# Reading a nanobody's interface with cytidine deaminase

The starting design is a 120-residue nanobody that sits mainly against loops of its target, cytidine deaminase, using its three binding loops (CDRs) and part of its framework. All structures and binding effects here are inferred by computation, not observed in experiments.

Target sequence: MNRQELITEALKARDMAYAPYSKFQVGAALLTKDGKVYRGCNIENAAYSMCNCAERTALFKAVSEGDTEFQMLAVAADTPGPVSPCGACRQVISELCTKDVIVVLTNLQGQIKEMTVEELLPGAFSSEDLHDERKL

Starting nanobody: QVQLVESGGGLVQAGGSLRLSCAASGFTGDFYWDAWFRRAPGKEREFVAYIIEKLGMIEYTDSVKGRFTISRDHAKNTVSLQMNSLRPEDTAVYYCAKWAYEGYTSEKYWGQGTRVTVSA

This is the structural model for those sequences.
């Protein structure tokens, strides 16, 4: 599975979005290290604090099936430039993905931005961030 | 009737600054994203910046990152583009765009544009 194939999966996932309130459809496709693909789409709720983003949907599906090792995450939406995950989704990505995981951000016009998880959320909290600096 | 009106364009020397503003009228719903696009002479319209305030998302095209800042005034329902360290290649007509929704309908709206000219 290459980058373009994973983007195609994210676009297919976007078609399944449940977005009756905003009409804003987002799709995600998560590639595991052993080659499995988990699709996710945003699922809205009238209580908007209960809305679930596409990235989170894909990650939670994978983890709930016992897959925890990832290599690439593609995200697609109808945005003026490549889509950008919100702060909450960036934190979930940072929690469940290693720093080297590639995040592929795209739109419906084929514009692409690639970044690592580390680049996506610089300064994200990790177990290393909780260690006492005196050890250094 | 929804109307987007840009302001703040003009002539400026390279290294200078301009602030563009876009006011929306005739709309009572909500906006999903606000964006700035530009069209340079002889080129296609290109994305400059967008903001999705409700999702905390801001993006810029690479050529303006670090020089331009998009912001939204929620109370006045306006979006602005602060343009610093301007270069001659930033010369273009700048368009405000908004994706708005109300009830079951959503529409993308465009302003008429404001001209920015950056002299060497």
């Amino acid at each position: 599975m290459n980058r373009q194939e994973l983007i195609t999966e994210a676009l297919k996932a976007r078609d399944m979005a449940y977005a009756p309130y905003s009409k804003f459809q987002v799709g995600a496709a998560l590639l595991t290290k052993d080659g499995k693909v988990y699709r996710g789409c945003n699922i809205e709720n009238a209580a908007y604090s209960m809305c679930n983003c596409a990235e989170r949907t894909a990650l939670f599906k994978a983890v709930s099936e016992g897959d925890t090792e990832f290599q690439m995450l593609a995200v697609a939406a109808d945005t003026p430039g490549p889509v950008s995950p919100c702060g909450a989704c960036r934190q979930v990505i940072s929690e469940l993905c290693t720093k080297d995981v590639i995040v592929v951000l795209t739109n419906l016009q084929g514009q692409i931005k690639e970044m690592t998880v580390e680049e996506l959320l610089p300064g994200a909290f990790s177990s290393e961030d909780l260690h006492d600096e005196r050890k250094l | 009737q929804v109307q987007l009106v840009e302001s703040g364009g003009g002539l400026v020397q390279a290294g200078g600054s301009l602030r563009l503003s876009c006011a929306a009228s005739g709309f009572t719903g909500d906006f999903y994203w606000d964006a700035w696009f530009r069209r340079a002479p002889g080129k296609e319209r290109e994305f400059v910046a967008y903001i999705i305030e409700k999702l905390g998302m801001i993006e810029y095209t690479d050529s303006v990152k670090g020089r331009f800042t998009i912001s939204r005034d929620h109370a006045k329902n306006t979006v602005s583009l602060q343009m610093n360290s301007l270069r001659p290649e930033d010369t273009a007509v700048y368009y405000c765009a908004k994706w708005a929704y109300e009830g079951y309908t959503s529409e993308k709206y465009w302003g008429q544009g404001t001209r920015v000219t950056v002299s060497a």

Residues are numbered sequentially along each chain, not by an antibody scheme. The binder's Trp33, Ala35, Phe37, Phe47 and Tyr50 gather around target Pro80, while its Tyr32, Trp99 and Ser106 meet the target loop from Ser22 to Phe24. Binder Met57 and Glu59 lie against target Ser84. Each candidate is made from and compared with the reference, the best design so far.

## Tyr50→Glu

What happens when glutamate replaces this CDR2 tyrosine?

Result: Predicted binding is weaker, and the edit is dropped. Tyr50 lies against target Thr79, Pro80 and Gly81 and hydrogen-bonds to the backbone of Pro82 and Ser84. The candidate cannot be placed reliably, but a charged group plausibly suits this surface less than an aromatic ring does.

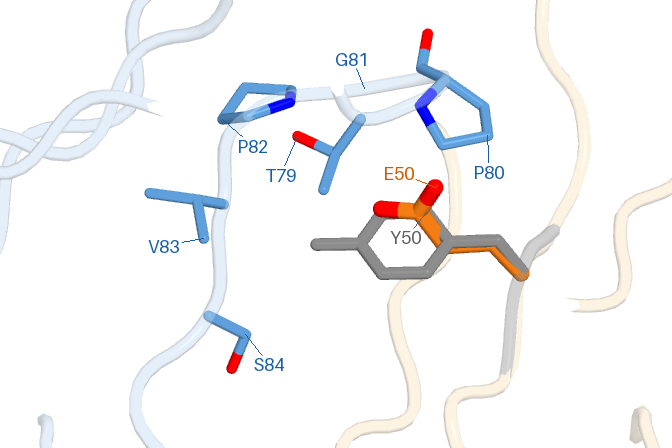
Tyr50→Glu laid onto the reference pose near target Thr79 to Ser84, with the old side chain gray, the new one orange and target residues blue. Only one of the repeated predictions is pictured each time, with dashes for its possible hydrogen bonds; the description keeps to bonds found in a majority of the models.

## Leu55→Tyr

How does an aromatic ring fare in place of this CDR2 leucine?

Result: The candidate performs about the same in silico, so leucine stays. Leu55 only grazes target Phe24, Cys86 and Gly87, whereas tyrosine rests against target Tyr48 and Cys86. Other contacts appear too, including binder Lys54 with target Tyr48, yet touching more of the target brings no predicted advantage.

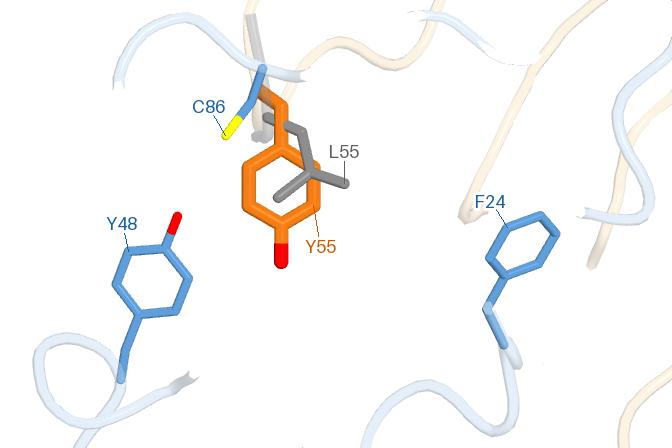
Leu55→Tyr with target Phe24, Tyr48 and Cys86.

## Ser106→Thr

Does adding a methyl group to this CDR3 serine matter?

Result: The edit is a predicted gain and enters the reference. Serine sits against target Lys23, which threonine only brushes. Elsewhere, binder Trp33 gains contact with target Phe24, binder Tyr101 meets target Lys23, and binder Glu59 forms a salt bridge with target Arg90. The benefit may be indirect, with the branched threonine altering how CDR3 settles.

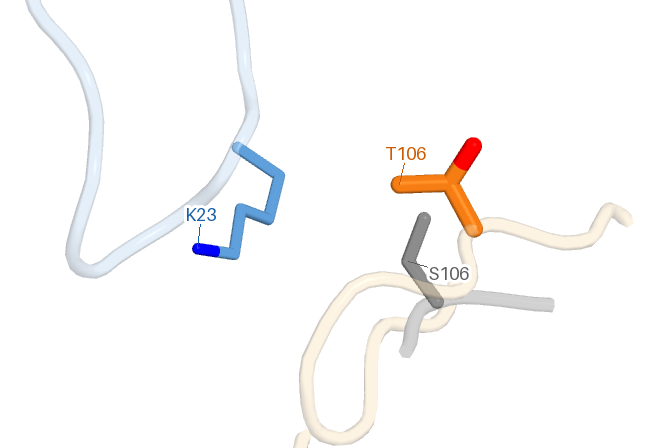
Ser106→Thr beside target Lys23.

## Tyr101→Asn

What follows when this CDR3 tyrosine becomes a small amide?

Result: Predicted binding is essentially unchanged, and tyrosine remains. Asparagine keeps the contact with target Lys23 but not Ser22, and binder Trp33 leaves target Thr79. In this reference, the ring appears to contribute little.

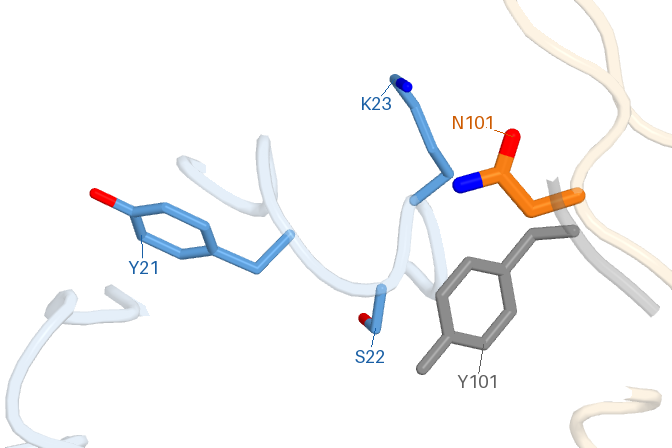
Tyr101→Asn with target Tyr21, Ser22 and Lys23.

## Trp99→Tyr

What comes of exchanging one aromatic residue for another in CDR3?

Result: This candidate underperforms in silico and is set aside. Tryptophan leans on target Lys23 and Phe24, while tyrosine only skims Asp78. Binder Trp33 also loses target Phe24 and Thr79, suggesting that the larger ring helps seat neighboring residues.

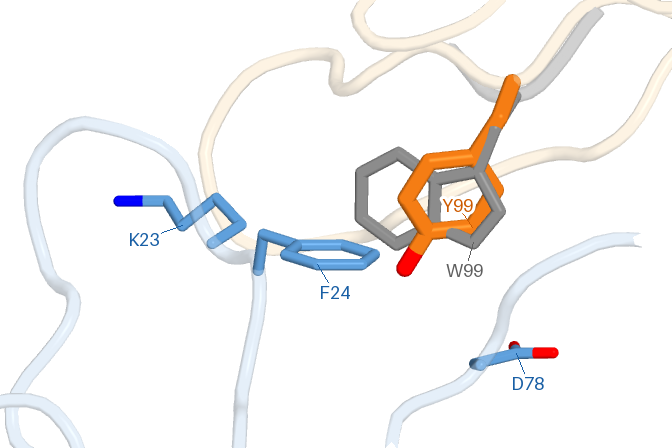
Trp99→Tyr near target Lys23, Phe24 and Asp78, with the old binder laid onto the new pose.

## Trp33→Ile

How does the design respond to isoleucine in place of this CDR1 tryptophan?

Result: The predicted gain is large, and the candidate becomes the reference. Isoleucine keeps the contacts with target Phe24, Thr79 and Pro80, though it gives up a hydrogen bond to the Asp78 backbone.

Around it, binder Phe31 takes over from Tyr32 against target Ser22 and Phe24, and binder Ile52 reaches Phe24 as well. The salt bridge from binder Glu59 to target Arg90 disappears. A compact hydrophobic side chain may let its neighbors close around Phe24, outweighing the lost polar contacts.

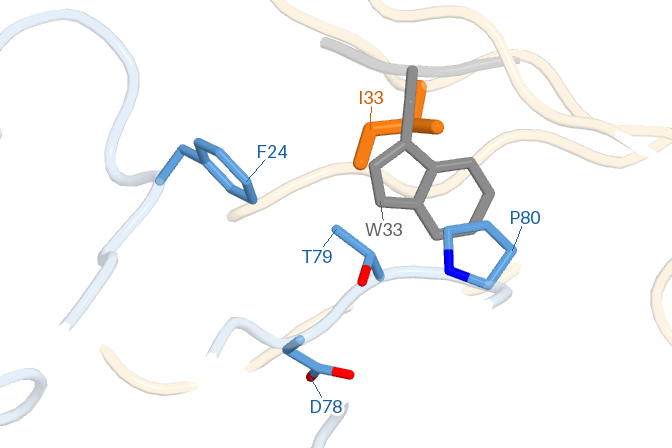
Trp33→Ile with target Phe24, Asp78, Thr79 and Pro80.

## Ile52→Asn

What does a polar side chain of similar size do at this CDR2 position?

Result: Predicted binding is far weaker, so isoleucine is kept. Ile52 presses against target Phe24, which asparagine hardly reaches. Binder Ile33 also loses Phe24, binder Phe31 loses target Ser22, and binder Met57 trades target Ser84 for Phe24. An amide probably disrupts the hydrophobic cluster around that ring.

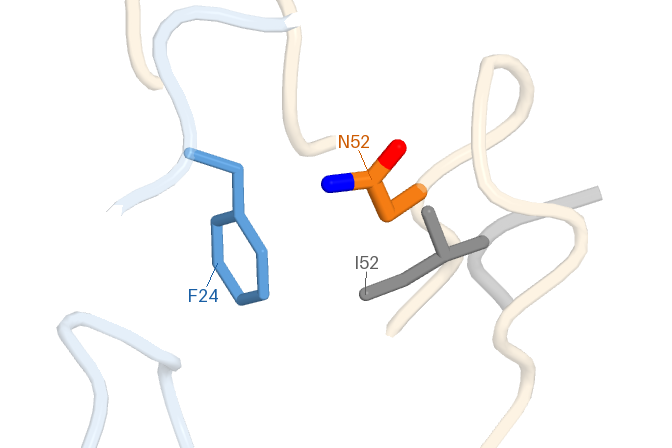
Ile52→Asn beside target Phe24.

## Glu59→Asn

What if this CDR2 glutamate becomes shorter and neutral?

Result: There is no clear predicted gain or loss, and the reference stands. Glutamate hydrogen-bonds to target Ser84 and forms a salt bridge with Lys113. Asparagine stays against Ser84 but bonds to the backbone of target Pro82, while binder Asp62 pairs with Lys113. These replacements may offset what is lost.

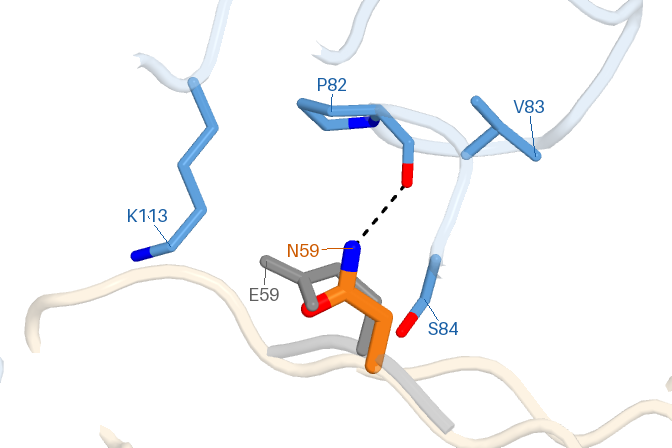
Glu59→Asn with target Pro82, Val83, Ser84 and Lys113.

## Lys108→Gln

Does removing this positive charge from CDR3 make a difference?

Result: The edit is expected neither to help nor to hurt, and is not kept. Lys108 pairs with target Asp78 in the starting design, but in the reference it merely brushes target Gln109. Glutamine makes no lasting contact, so little seems to be at stake.

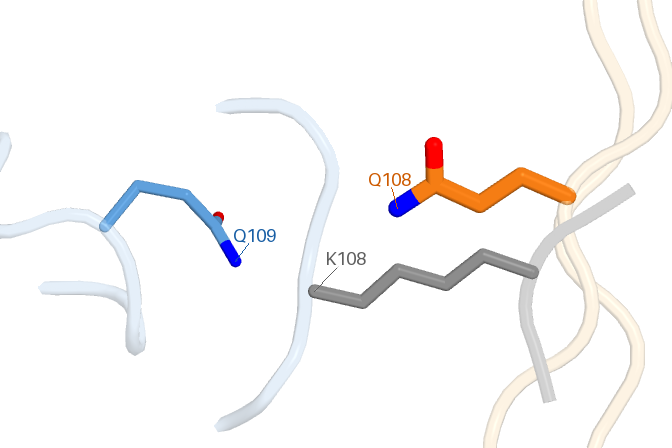
Lys108→Gln near target Gln109.

## Glu102→Asp

What is the effect of shortening this acidic CDR3 side chain?

Result: The candidate is about level in silico, leaving glutamate in place. Both acids make only glancing contact with target Lys23, as befits a position at the rim. Elsewhere, binder Trp99 replaces Thr106 against target Asp78 and binder Ile33 loses target Phe24, with no evident net effect.

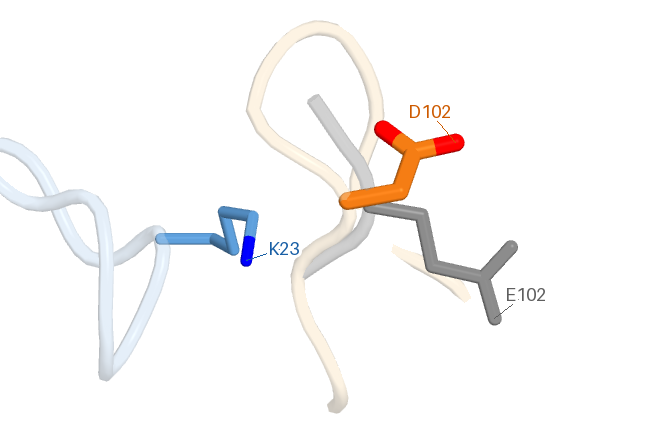
Glu102→Asp near target Lys23.

## Tyr50→Ile

How does a branched hydrophobic residue compare with this CDR2 tyrosine?

Result: The predicted loss is large, and tyrosine stays. No dependable pose emerges, but isoleucine lacks both the ring that covers target Thr79 to Gly81 and a hydroxyl for the backbone of Pro82 and Ser84. Since glutamate also underperforms in silico, the site seems to need shape and hydrogen bonding together.

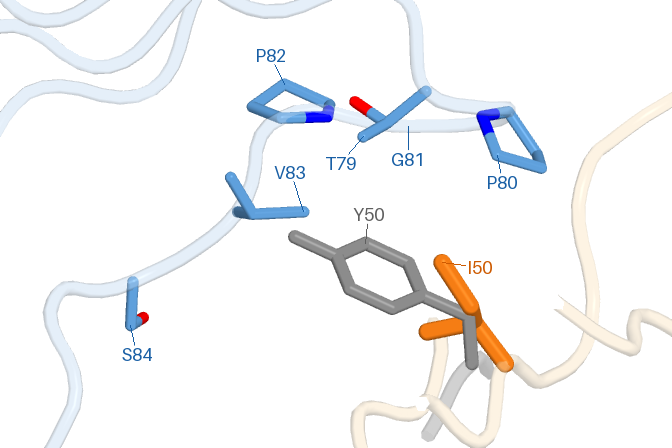
Tyr50→Ile laid onto the reference pose near target Thr79 to Ser84.

## Tyr101→His

What happens with histidine's smaller ring at this CDR3 position?

Result: The edit is expected to hurt and is dropped. Tyr101 now touches target Lys23 and Phe24 and hydrogen-bonds to the Asp78 backbone. Histidine keeps Lys23 but bonds to the backbone of target Ser22, and binder Phe31 and Ile33 both lose Phe24. New salt bridges elsewhere apparently do not compensate. Asparagine's neutral outcome comes from an earlier reference, where tyrosine lacks the Phe24 and Asp78 contacts and may matter less.

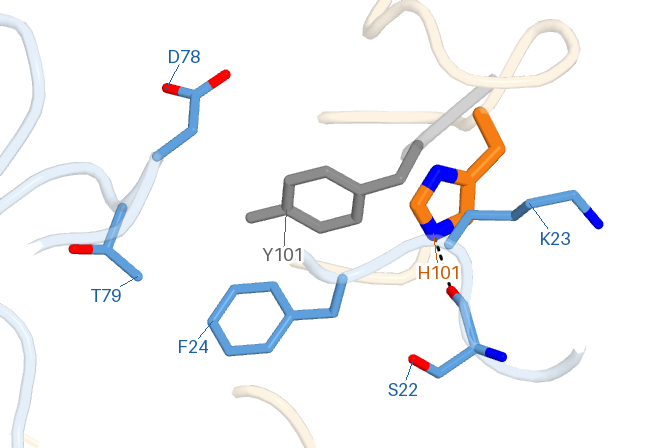
Tyr101→His with target Ser22, Lys23, Phe24, Asp78 and Thr79.

## Trp99→Glu

How does an acid fare in place of this CDR3 tryptophan?

Result: The candidate underperforms in silico by a wide margin, and the reference holds. Trp99 now rests on target Thr79 and Pro80. With glutamate, the nanobody adopts a different pose, in which the new residue touches target Phe125 and bonds to the Ala124 backbone. Together with the tyrosine candidate, this suggests that tryptophan's broad ring supports the binder's placement.

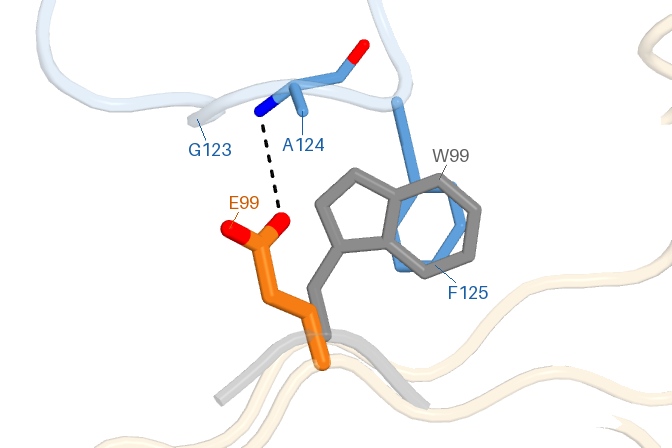
Trp99→Glu near target Gly123, Ala124 and Phe125, with the old binder laid onto the new pose.

## Lys108→Thr

What if this CDR3 lysine becomes short and branched?

Result: Predicted binding hardly moves, so lysine remains. Its faint touch on target Gln109 is lost, and threonine finds no steady partner. As with glutamine, the position appears tolerant.

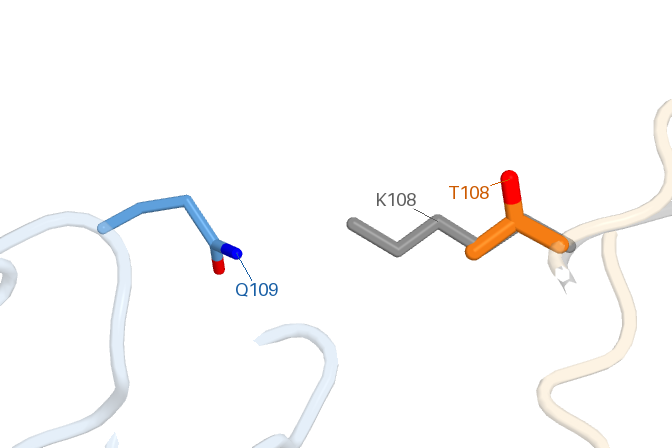
Lys108→Thr near target Gln109.

## Glu59→Arg

What does reversing this CDR2 charge do?

Result: A large predicted loss follows, and glutamate is kept. Arginine still lies against target Ser84 but loses the hydrogen bond to it and the salt bridge with Lys113. Binder Met57 also leaves Ser84. Binder Asp62 pairs with Lys113, as in the asparagine candidate, and binder Lys108 pairs with target Asp78. Because asparagine is tolerated, the likelier trouble is a long, positive side chain near target Arg90 and Lys113, with no replacement hydrogen bond.

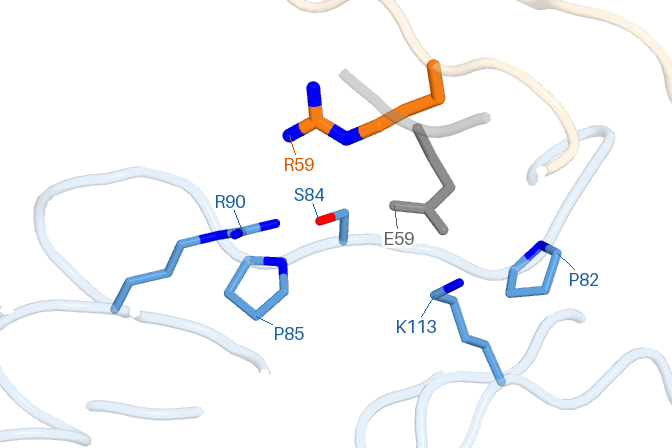
Glu59→Arg with target Pro82, Ser84, Pro85, Arg90 and Lys113.

## What this target wants from a binder

The best design of the series carries Ser106→Thr and Trp33→Ile. It far outperforms the start in silico, and its interface is predicted with moderate confidence.

Final nanobody: QVQLVESGGGLVQAGGSLRLSCAASGFTGDFYIDAWFRRAPGKEREFVAYIIEKLGMIEYTDSVKGRFTISRDHAKNTVSLQMNSLRPEDTAVYYCAKWAYEGYTTEKYWGQGTRVTVSA

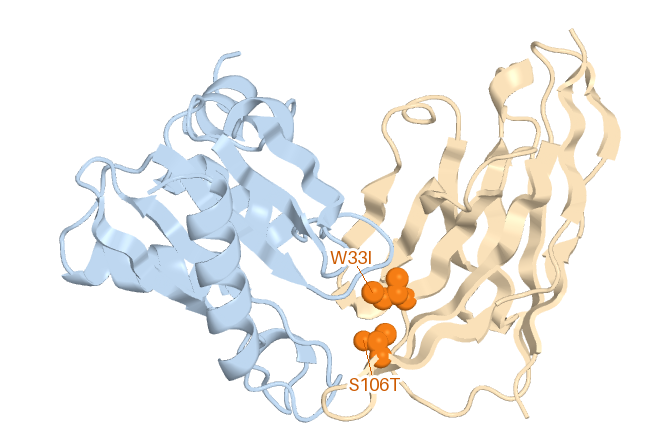
The final complex, with the target pale blue, the binder pale orange and binder Ile33 and Thr106 as orange spheres.

The predictions favor hydrophobic cover for target Pro80 and Phe24. The binder's Ala35, Phe37, Phe47, Tyr50 and Trp99 surround the proline, its Phe31, Ile52, Leu55 and Tyr101 surround the phenylalanine, and a compact Ile33 touches both.

They also favor polar groups that meet the target's loops: binder Tyr50 at the backbone of target Pro82 and Ser84, binder Tyr101 and Thr106 at target Asp78, and glutamate or asparagine at binder position 59. Binder positions 55, 102 and 108 tolerate the edits tried.

On the binder, the predictions argue against replacing Tyr50 or Trp99, and against bulky tryptophan at 33, polar asparagine at 52, positive arginine at 59 and histidine at 101.